# Swapping residues in a minibinder for a DUF1580 protein

The target is a DUF1580 domain-containing protein from Planctomycetaceae, and the sequence here may be just one domain of it. Its binding site is mostly helical, mixing greasy patches with charged side chains.

Target: MINLKTETLLTLREATERVPGSPHVSTLHRWVKHGLKGIRLESCLVGGRRVTSVEAVGRFSHAITEKVDQRLSATTNDASASFDEVAAELVRAGL

Starting binder, 89 residues in three helices: SQEEREEISLSKLYYENKRDDIARRFRELRAARGEMSKAEFKRRLKGIIREHVVAYVKVKQLARIAPKMLAKLLRQGEELLAEMRAALQ

Backbone model:
């Protein structure tokens, strides 16, 4: 939940510059409306404009990171398929 | 499809966040080099490299589906890996 008293408000267009990769603003609208893999970018209406916050972008990025980290700890066929590629990259890096 | 687009977005954002964290930890380790032995520095750096490689391989696998979308990200990943490998020498 965005705290209007303490958080730094951004329009969605401004927020694109705070997200790694600077996605198009339509992507952020999609994250607000539908989310990304069940994780929504928090937003609110201020004076009829939809805004988010620096802090909300951070919470969103953190939730995404945690979700993927949990999936990577699973022992699945996808995990075994990537094992050989990780080993090859480690050898290339001199490890 | 929408499912594939979401998976690409998820993986891209994940790696970008991980890369930024790895780069910060690498800078901090290099700044602290004079406070530890060469062997301890290399041990810690190898750990950082391993973490980067795990995340980076996921991006490489995904780039087989969306190579143009992920080309810049792959270049940035190779650049960071090259920097860390050079510091390991």
């Amino acid at each position: 939940m965005i705290n209007l008293k303490t958080e730094t408000l951004l329009t969605l267009r401004e927020a694109t510059e705070r997200v790694p990769g600077s996605p198009h603003v339509s992507t952020l609208h999609r994250w607000v409306k539908h989310g990304l893999k069940g994780i929504r970018l928090e937003s609110c209406l201020v004076g009829g404009r939809r805004v988010t916050s620096v802090e909300a972008v951070g919470r969103f990025s953190h939730a995404i990171t945690e979700k993927v980290d949990q999936r990577l700890s699973a022992t699945t066929n996808d995990a075994s398929a990537s094992f050989d590629e990780v080993a090859a990259e480690l050898v290339r890096a001199g490890l | 499809s929408q499912e594939e687009r979401e998976e690409i977005s998820l993986s891209k954002l994940y790696y970008e966040n991980k890369r930024d964290d790895i780069a910060r930890r690498f800078r901090e380790l290099r700044a602290a080099r004079g406070e530890m032995s060469k062997a301890e520095f290399k041990r810690r750096l190898k750990g950082i490299i391993r973490e980067h490689v795990v995340a980076y391989v996921k991006v490489k696998q995904l780039a087989r589906i969306a190579p143009k979308m992920l080309a810049k990200l792959l270049r940035q990943g190779e650049e960071l890996l090259a920097e860390m490998r050079a510091a390991l020498q």

At the outset, the binder's first helix lies against target Trp31, Leu36, Lys37 and Ile64, while its second and third meet the target's tail, from Glu85 to Leu95. All structures here are computed, and each change in binding reflects how a prediction rates the interface, with nothing measured. Every trial builds on the best design so far, the current lead.

Trial 1. My guess from the prediction is that Glu3Lys, Ile49Leu and Lys58Arg together weaken binding. The binder's Glu3, in the first helix, forms a salt bridge with target Lys37, while second-helix Ile49 and Lys58 rest on target Leu95 and Leu72. The variant has no reliable pose to inspect, though lysine facing lysine could be repulsive.

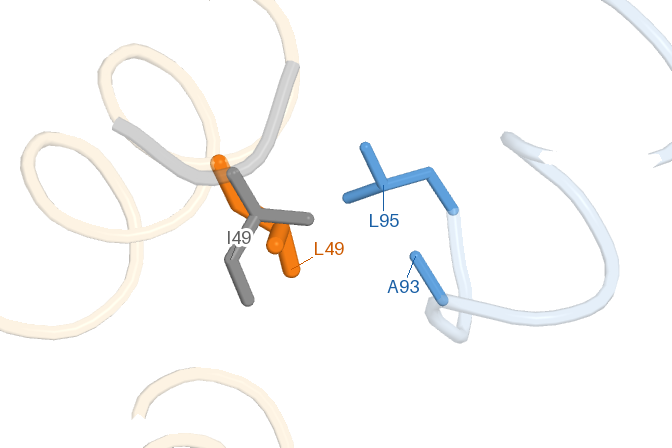
Ile49Leu near target Ala93 and Leu95, with the old side chain gray, the new one orange and target residues blue. Each close-up shows one of several predicted models, with close polar atoms joined by dashes; only those that persist from model to model count as bonds in the text.

Trial 2. What the Ser9Phe and Gln61His variant does to predicted binding, relative to the current lead, is reduce it. First-helix Ser9 sits against target Leu36, and second-helix Gln61 hydrogen-bonds to target Glu85. Phenylalanine may be too bulky here, but the variant's placement is too uncertain to tell.

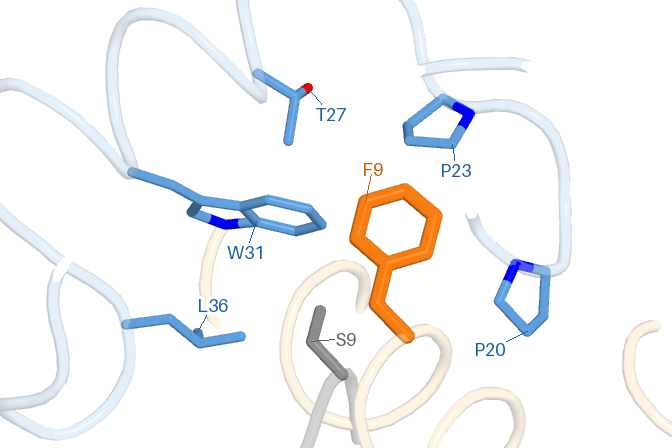
Ser9Phe among target Pro20, Pro23, Thr27, Trp31 and Leu36.

Trial 3. What happens to modelled binding with Arg64Met and Leu81Ala is that it stays put. Second-helix Arg64 gives up a salt bridge with target Glu85, and third-helix Leu81 loses its faint touch on target Glu89, Arg92 and Ala93. Both look dispensable, and the starting design remains the lead.

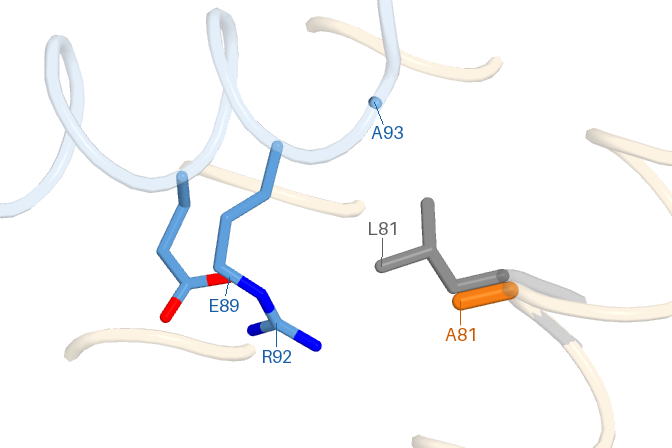
Leu81Ala beside target Glu89, Arg92 and Ala93.

Trial 4. I expect Glu7Asn with Lys46Glu to weaken binding. First-helix Glu7 pairs with target Lys37 and Arg71, and second-helix Lys46 leans on target Leu95. No dependable pose emerges, but a neutral asparagine cannot make those salt bridges, which may be the cost.

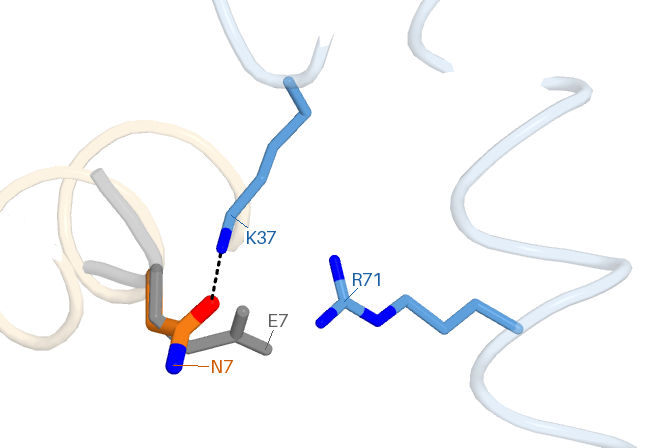
Glu7Asn with target Lys37 and Arg71.

Trial 5. The effect of Glu16His and Arg85Lys on predicted binding is to improve it, and both are carried forward. First-helix His16 lies against target Pro20, as the glutamate did. Third-helix Lys85 keeps arginine's contact with target Ala93 and adds a hydrogen bond to the backbone of target Arg92. New salt bridges also link binder Glu6 to target Lys37 and binder Lys60 to target Glu85. Either swap could be responsible.

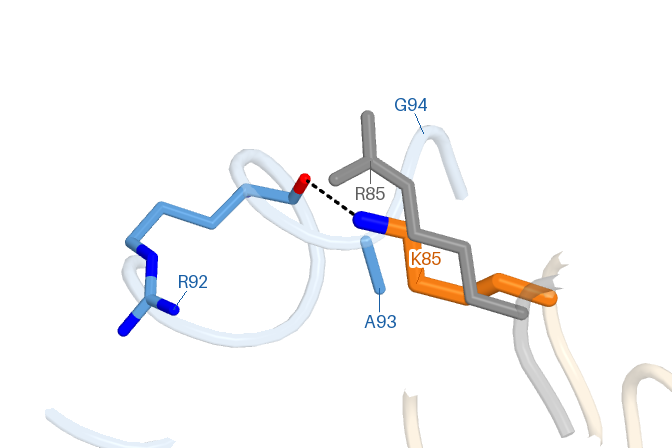
Arg85Lys next to target Arg92, Ala93 and Gly94.

Trial 6. With Arg50Lys and Arg64Met, both in the second helix, computed binding holds about level, so the lead is unchanged. Position 50 lets go of target Leu90 and position 64 of target Glu85, while binder Leu81 settles against target Ala93. Neither arginine seems essential.

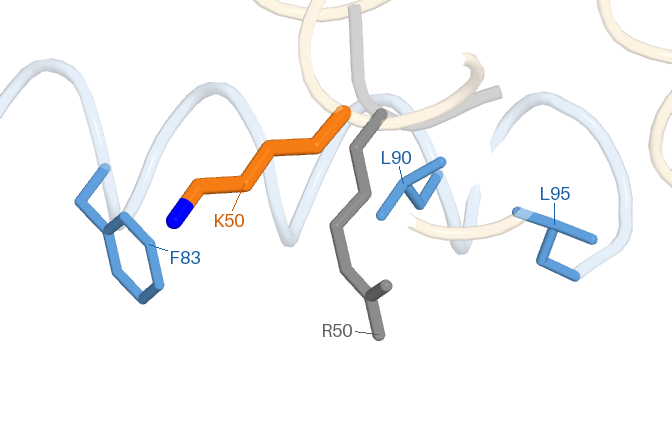
Arg50Lys near target Phe83, Leu90 and Leu95.

Trial 7. My prediction is that Glu7Arg, Lys18Ile and Gln61Leu weaken binding sharply. In the lead, Glu7 pairs with target Lys37 and Arg71, first-helix Lys18 pairs with target Asp69, and Gln61 hydrogen-bonds to target Ser82. The variant cannot be placed reliably. Its side chains are unsuited to all these polar links, and arginine would bring positive charge to an already positive patch.

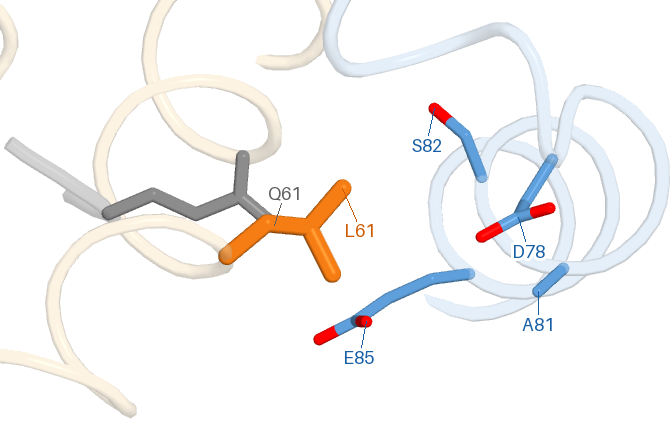
Gln61Leu among target Asp78, Ala81, Ser82 and Glu85.

Trial 8. What Lys12Arg, Lys85Gln and Leu88Trp do to predicted binding is essentially nothing, and none is kept. First-helix Arg12 grazes target Pro20, where lysine had no stable contact. Gln85 stays on target Ala93 but loses the backbone hydrogen bond. Third-helix Trp88 presses on target Leu95, which leucine only brushed, yet the second helix sheds contacts with target Val86, Leu90 and Leu95. Gains and losses may cancel.

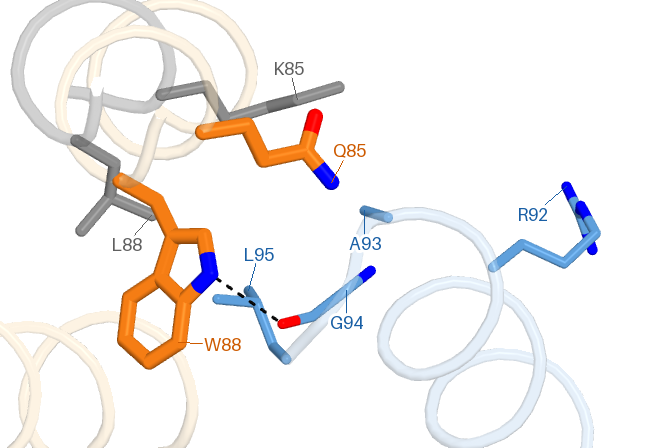
Lys85Gln and Leu88Trp with target Arg92, Ala93, Gly94 and Leu95.

Trial 9. What happens to modelled binding with Glu6Ile and Arg64Lys is that it rises greatly, making this the new lead. The binder shifts. First-helix position 6 leaves target Leu36 and Lys37 to put isoleucine against target Trp31, a natural partner for a greasy side chain, and binder Glu7 now also nestles against target Ile64. Lys64 drops arginine's bridge to target Glu85. I suspect the new seating matters most, though neither swap is tested alone.

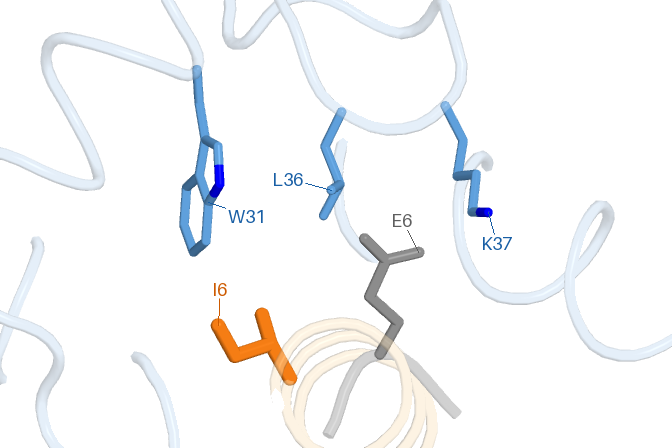
Glu6Ile with target Trp31, Leu36 and Lys37.

Trial 10. My guess from the model is that Ile6Glu and His16Glu weaken binding severely. The binder moves again: Glu6 trades target Trp31 for Leu36 and Lys37, and Glu16 meets target Pro20, where histidine no longer had a steady partner. Binder Glu7 comes off target Ile64. This resembles the earlier seating, which may explain the drop.

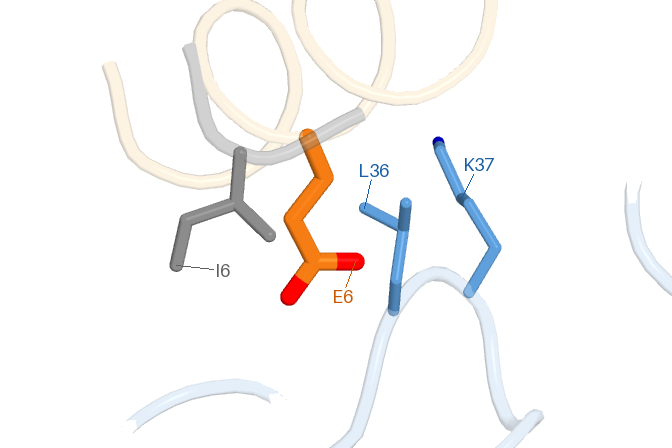
Ile6Glu near target Leu36 and Lys37, with the old binder laid onto the new pose.

Trial 11. What the Glu7Leu, Tyr15Glu and Lys85Leu variant does to predicted binding is cut it steeply. Leucine cannot replace Glu7's salt bridges to target Lys37 and Arg71. First-helix Tyr15 lies on target Thr65 and hydrogen-bonds to target Asp69, which glutamate would probably repel, and Lys85 touches target Ala93. Without a trustworthy pose, these remain suspicions.

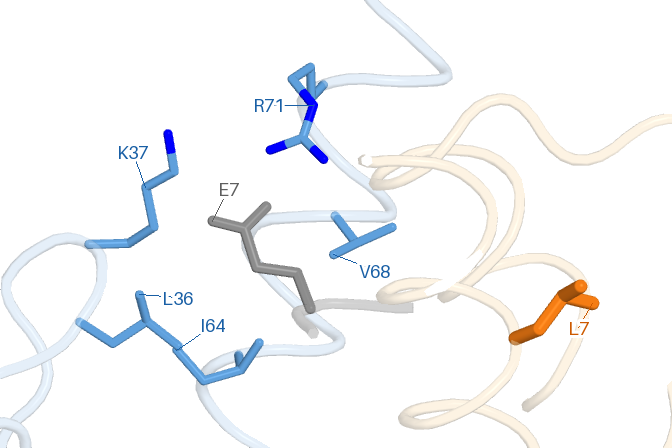
Glu7Leu laid onto the earlier design's pose, with target Leu36, Lys37, Ile64, Val68 and Arg71.

Trial 12. With Glu3Ile, Leu13Met and Lys85Ile, computed binding goes far down. In the lead, Glu3 rests on target Leu36, first-helix Leu13 on target Pro20 and Ser61, and Lys85 on target Ala93. The variant finds no clear position, and these contacts do not explain so large a loss.

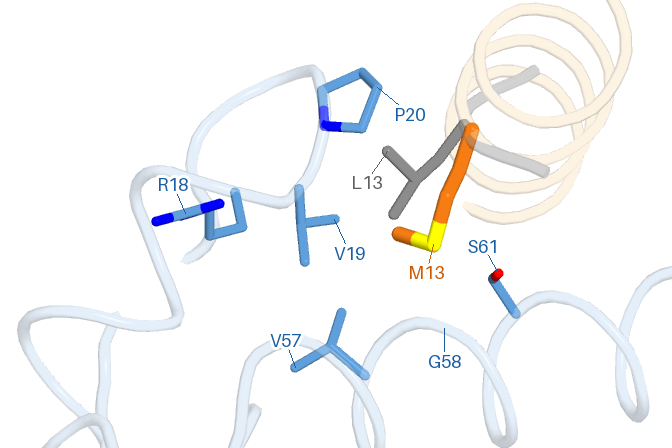
Leu13Met laid onto the earlier design's pose, near target Val19, Pro20 and Ser61.

Trial 13. I expect Tyr14Val with Ile49Lys to weaken binding. First-helix Val14 still meets target Ser61, His62 and Thr65, though with less surface than tyrosine offers. Lys49 loses isoleucine's greasy contact with target Leu95, and binder Leu10 slips off target Trp31. Thinner packing is a plausible cause.

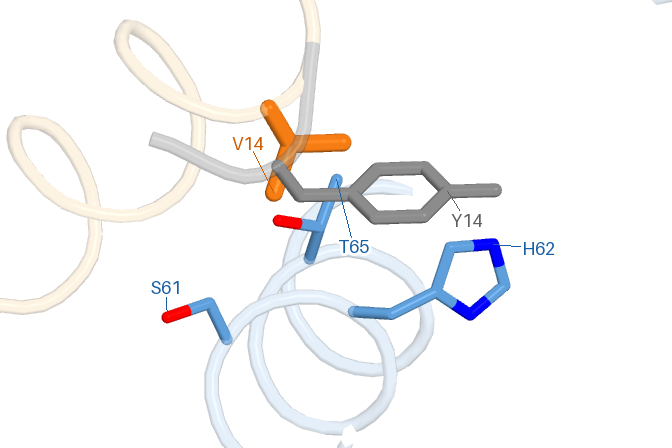
Tyr14Val against target Ser61, His62 and Thr65.

Trial 14. The effect of Glu3Tyr and Leu10Asn on predicted binding is a large reduction. Glu3 touches target Leu36, while first-helix Leu10 fills a mostly hydrophobic pocket of target Val19, Trp31, Phe60, Ser61 and Ile64. The variant's pose is unresolved, but burying a polar amide there is the likelier problem.

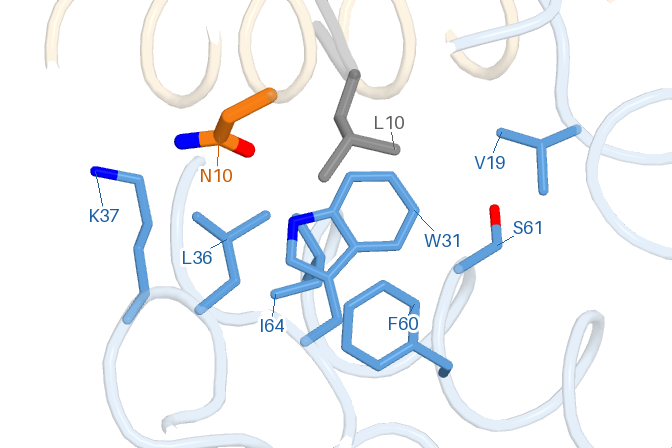
Leu10Asn among target Val19, Trp31, Phe60, Ser61 and Ile64.

Trial 15. What happens to modelled binding with Ile6Glu, Arg19Tyr and Tyr56Phe is that it goes up, and all three join the lead. This time Glu6 stays on target Trp31, hydrogen-bonds to it, touches target Thr27 and forms a salt bridge with target Arg30. Second-helix Phe56 sits against target Glu89, which tyrosine only skimmed, and first-helix position 19 has no stable contact either way. Unlike trial 10, this variant keeps His16 and holds its seating, so glutamate's value at position 6 seems to depend on context.

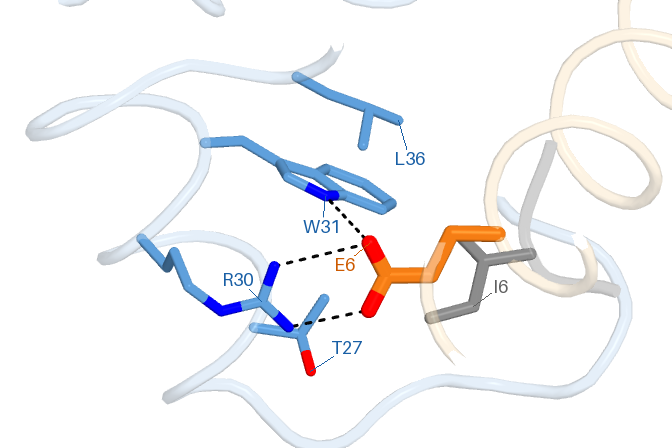
Ile6Glu with target Thr27, Arg30, Trp31 and Leu36.

Trial 16. My prediction is that Lys12Leu and Gln61Arg leave binding about unchanged, so neither is kept. Leu12 lies on target Pro20, as lysine does in the lead. Where Gln61 hardly reached the target, arginine pairs with its Asp69 and hydrogen-bonds to its Ser73, Ser82 and Leu72 backbone. The contacts do not explain why this earns nothing.

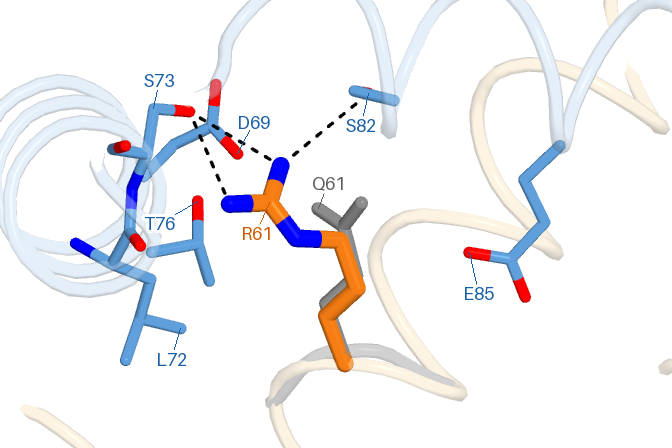
Gln61Arg among target Asp69, Leu72, Ser73 and Ser82.

Trial 17. What Ser9Asp and Leu13Met do to predicted binding is lower it greatly. Ser9's hydrogen bond to the backbone of target Pro20 gives way to an aspartate against target Trp31 and Leu36, an awkward setting for a charge. The binder shifts, with Met13 moving from target Pro20 into the pocket Leu10 had filled, and binder Glu6 loses its bonds to target Arg30 and Trp31. The helix appears to have slid out of its favored register.

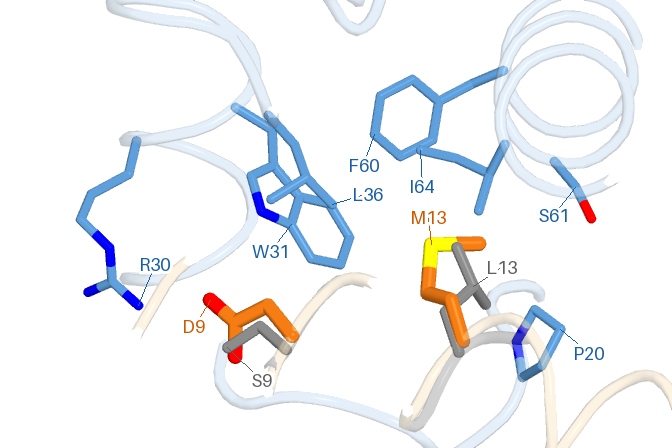
Leu13Met and Ser9Asp near target Pro20, Trp31, Leu36 and Phe60, with the old binder laid onto the new pose.

Trial 18. With Glu3Tyr, Glu6Met and Glu7Asp, computed binding goes down. Tyr3 loses touch with target Leu36. Met6 lies on target Pro23 and Trp31 but cannot pair with target Arg30. Asp7 keeps the bridge to target Lys37 yet misses target Arg71 and Ile64, suggesting that length matters here as well as charge.

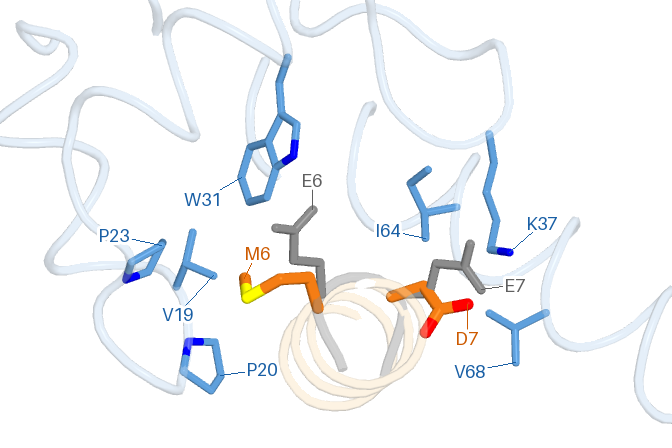
Glu7Asp and Glu6Met with target Pro23, Trp31, Lys37, Ile64 and Val68.

Trial 19. My guess from the prediction is that Tyr14Thr and Lys85Trp weaken binding badly. Tyr14 covers target Ser61, His62 and Thr65, while Lys85 touches target Ala93 and hydrogen-bonds to the backbone of target Arg92. The variant has no credible pose. Threonine may be too small, as valine perhaps was, or tryptophan too bulky.

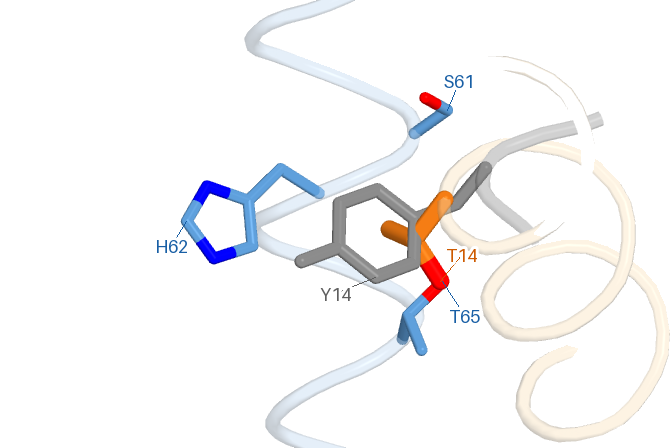
Tyr14Thr laid onto the earlier design's pose, against target Ser61, His62 and Thr65.

The best design overall comes from trial 15. It has a confidently modelled interface and is predicted to bind far better than the start. It carries Glu16His, Arg19Tyr, Tyr56Phe, Arg64Lys and Arg85Lys, with position 6 back at glutamate.

Final binder: SQEEREEISLSKLYYHNKYDDIARRFRELRAARGEMSKAEFKRRLKGIIREHVVAFVKVKQLAKIAPKMLAKLLRQGEELLAEMKAALQ

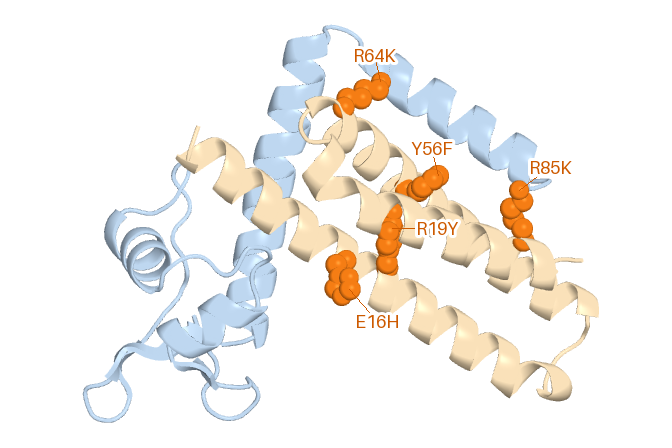
The whole final complex, with the target pale blue, the binder pale orange and side chains that differ from the start as orange spheres.

So what does this target want? Swaps always come in groups, so each lesson is an inference, but the predictions favor a precisely seated first helix. That means hydrophobic Leu10 in the pocket by target Trp31 and Phe60, small Ser9 and Leu13 beside target Pro20, and a broad Tyr14 over target His62 and Thr65. Binder position 7 does best as glutamate, long enough to reach both target Lys37 and Arg71. Position 6 does best against target Trp31, as isoleucine or as a glutamate that also reaches target Arg30.

Along the target's tail, the favored design sets greasy binder residues Ile49, Val53 and Val57 against target Leu95, Leu90 and Val86, with binder Lys60 pairing with target Glu85 and Glu89. Binder positions 12, 50 and 64 look tolerant, and extra polar contacts from position 61 bring no predicted gain. The predictions argue against replacing the binder's Glu3 or Glu7, putting bulk or charge at 9, a polar residue at 10 or methionine at 13, shrinking 14, or charging 49.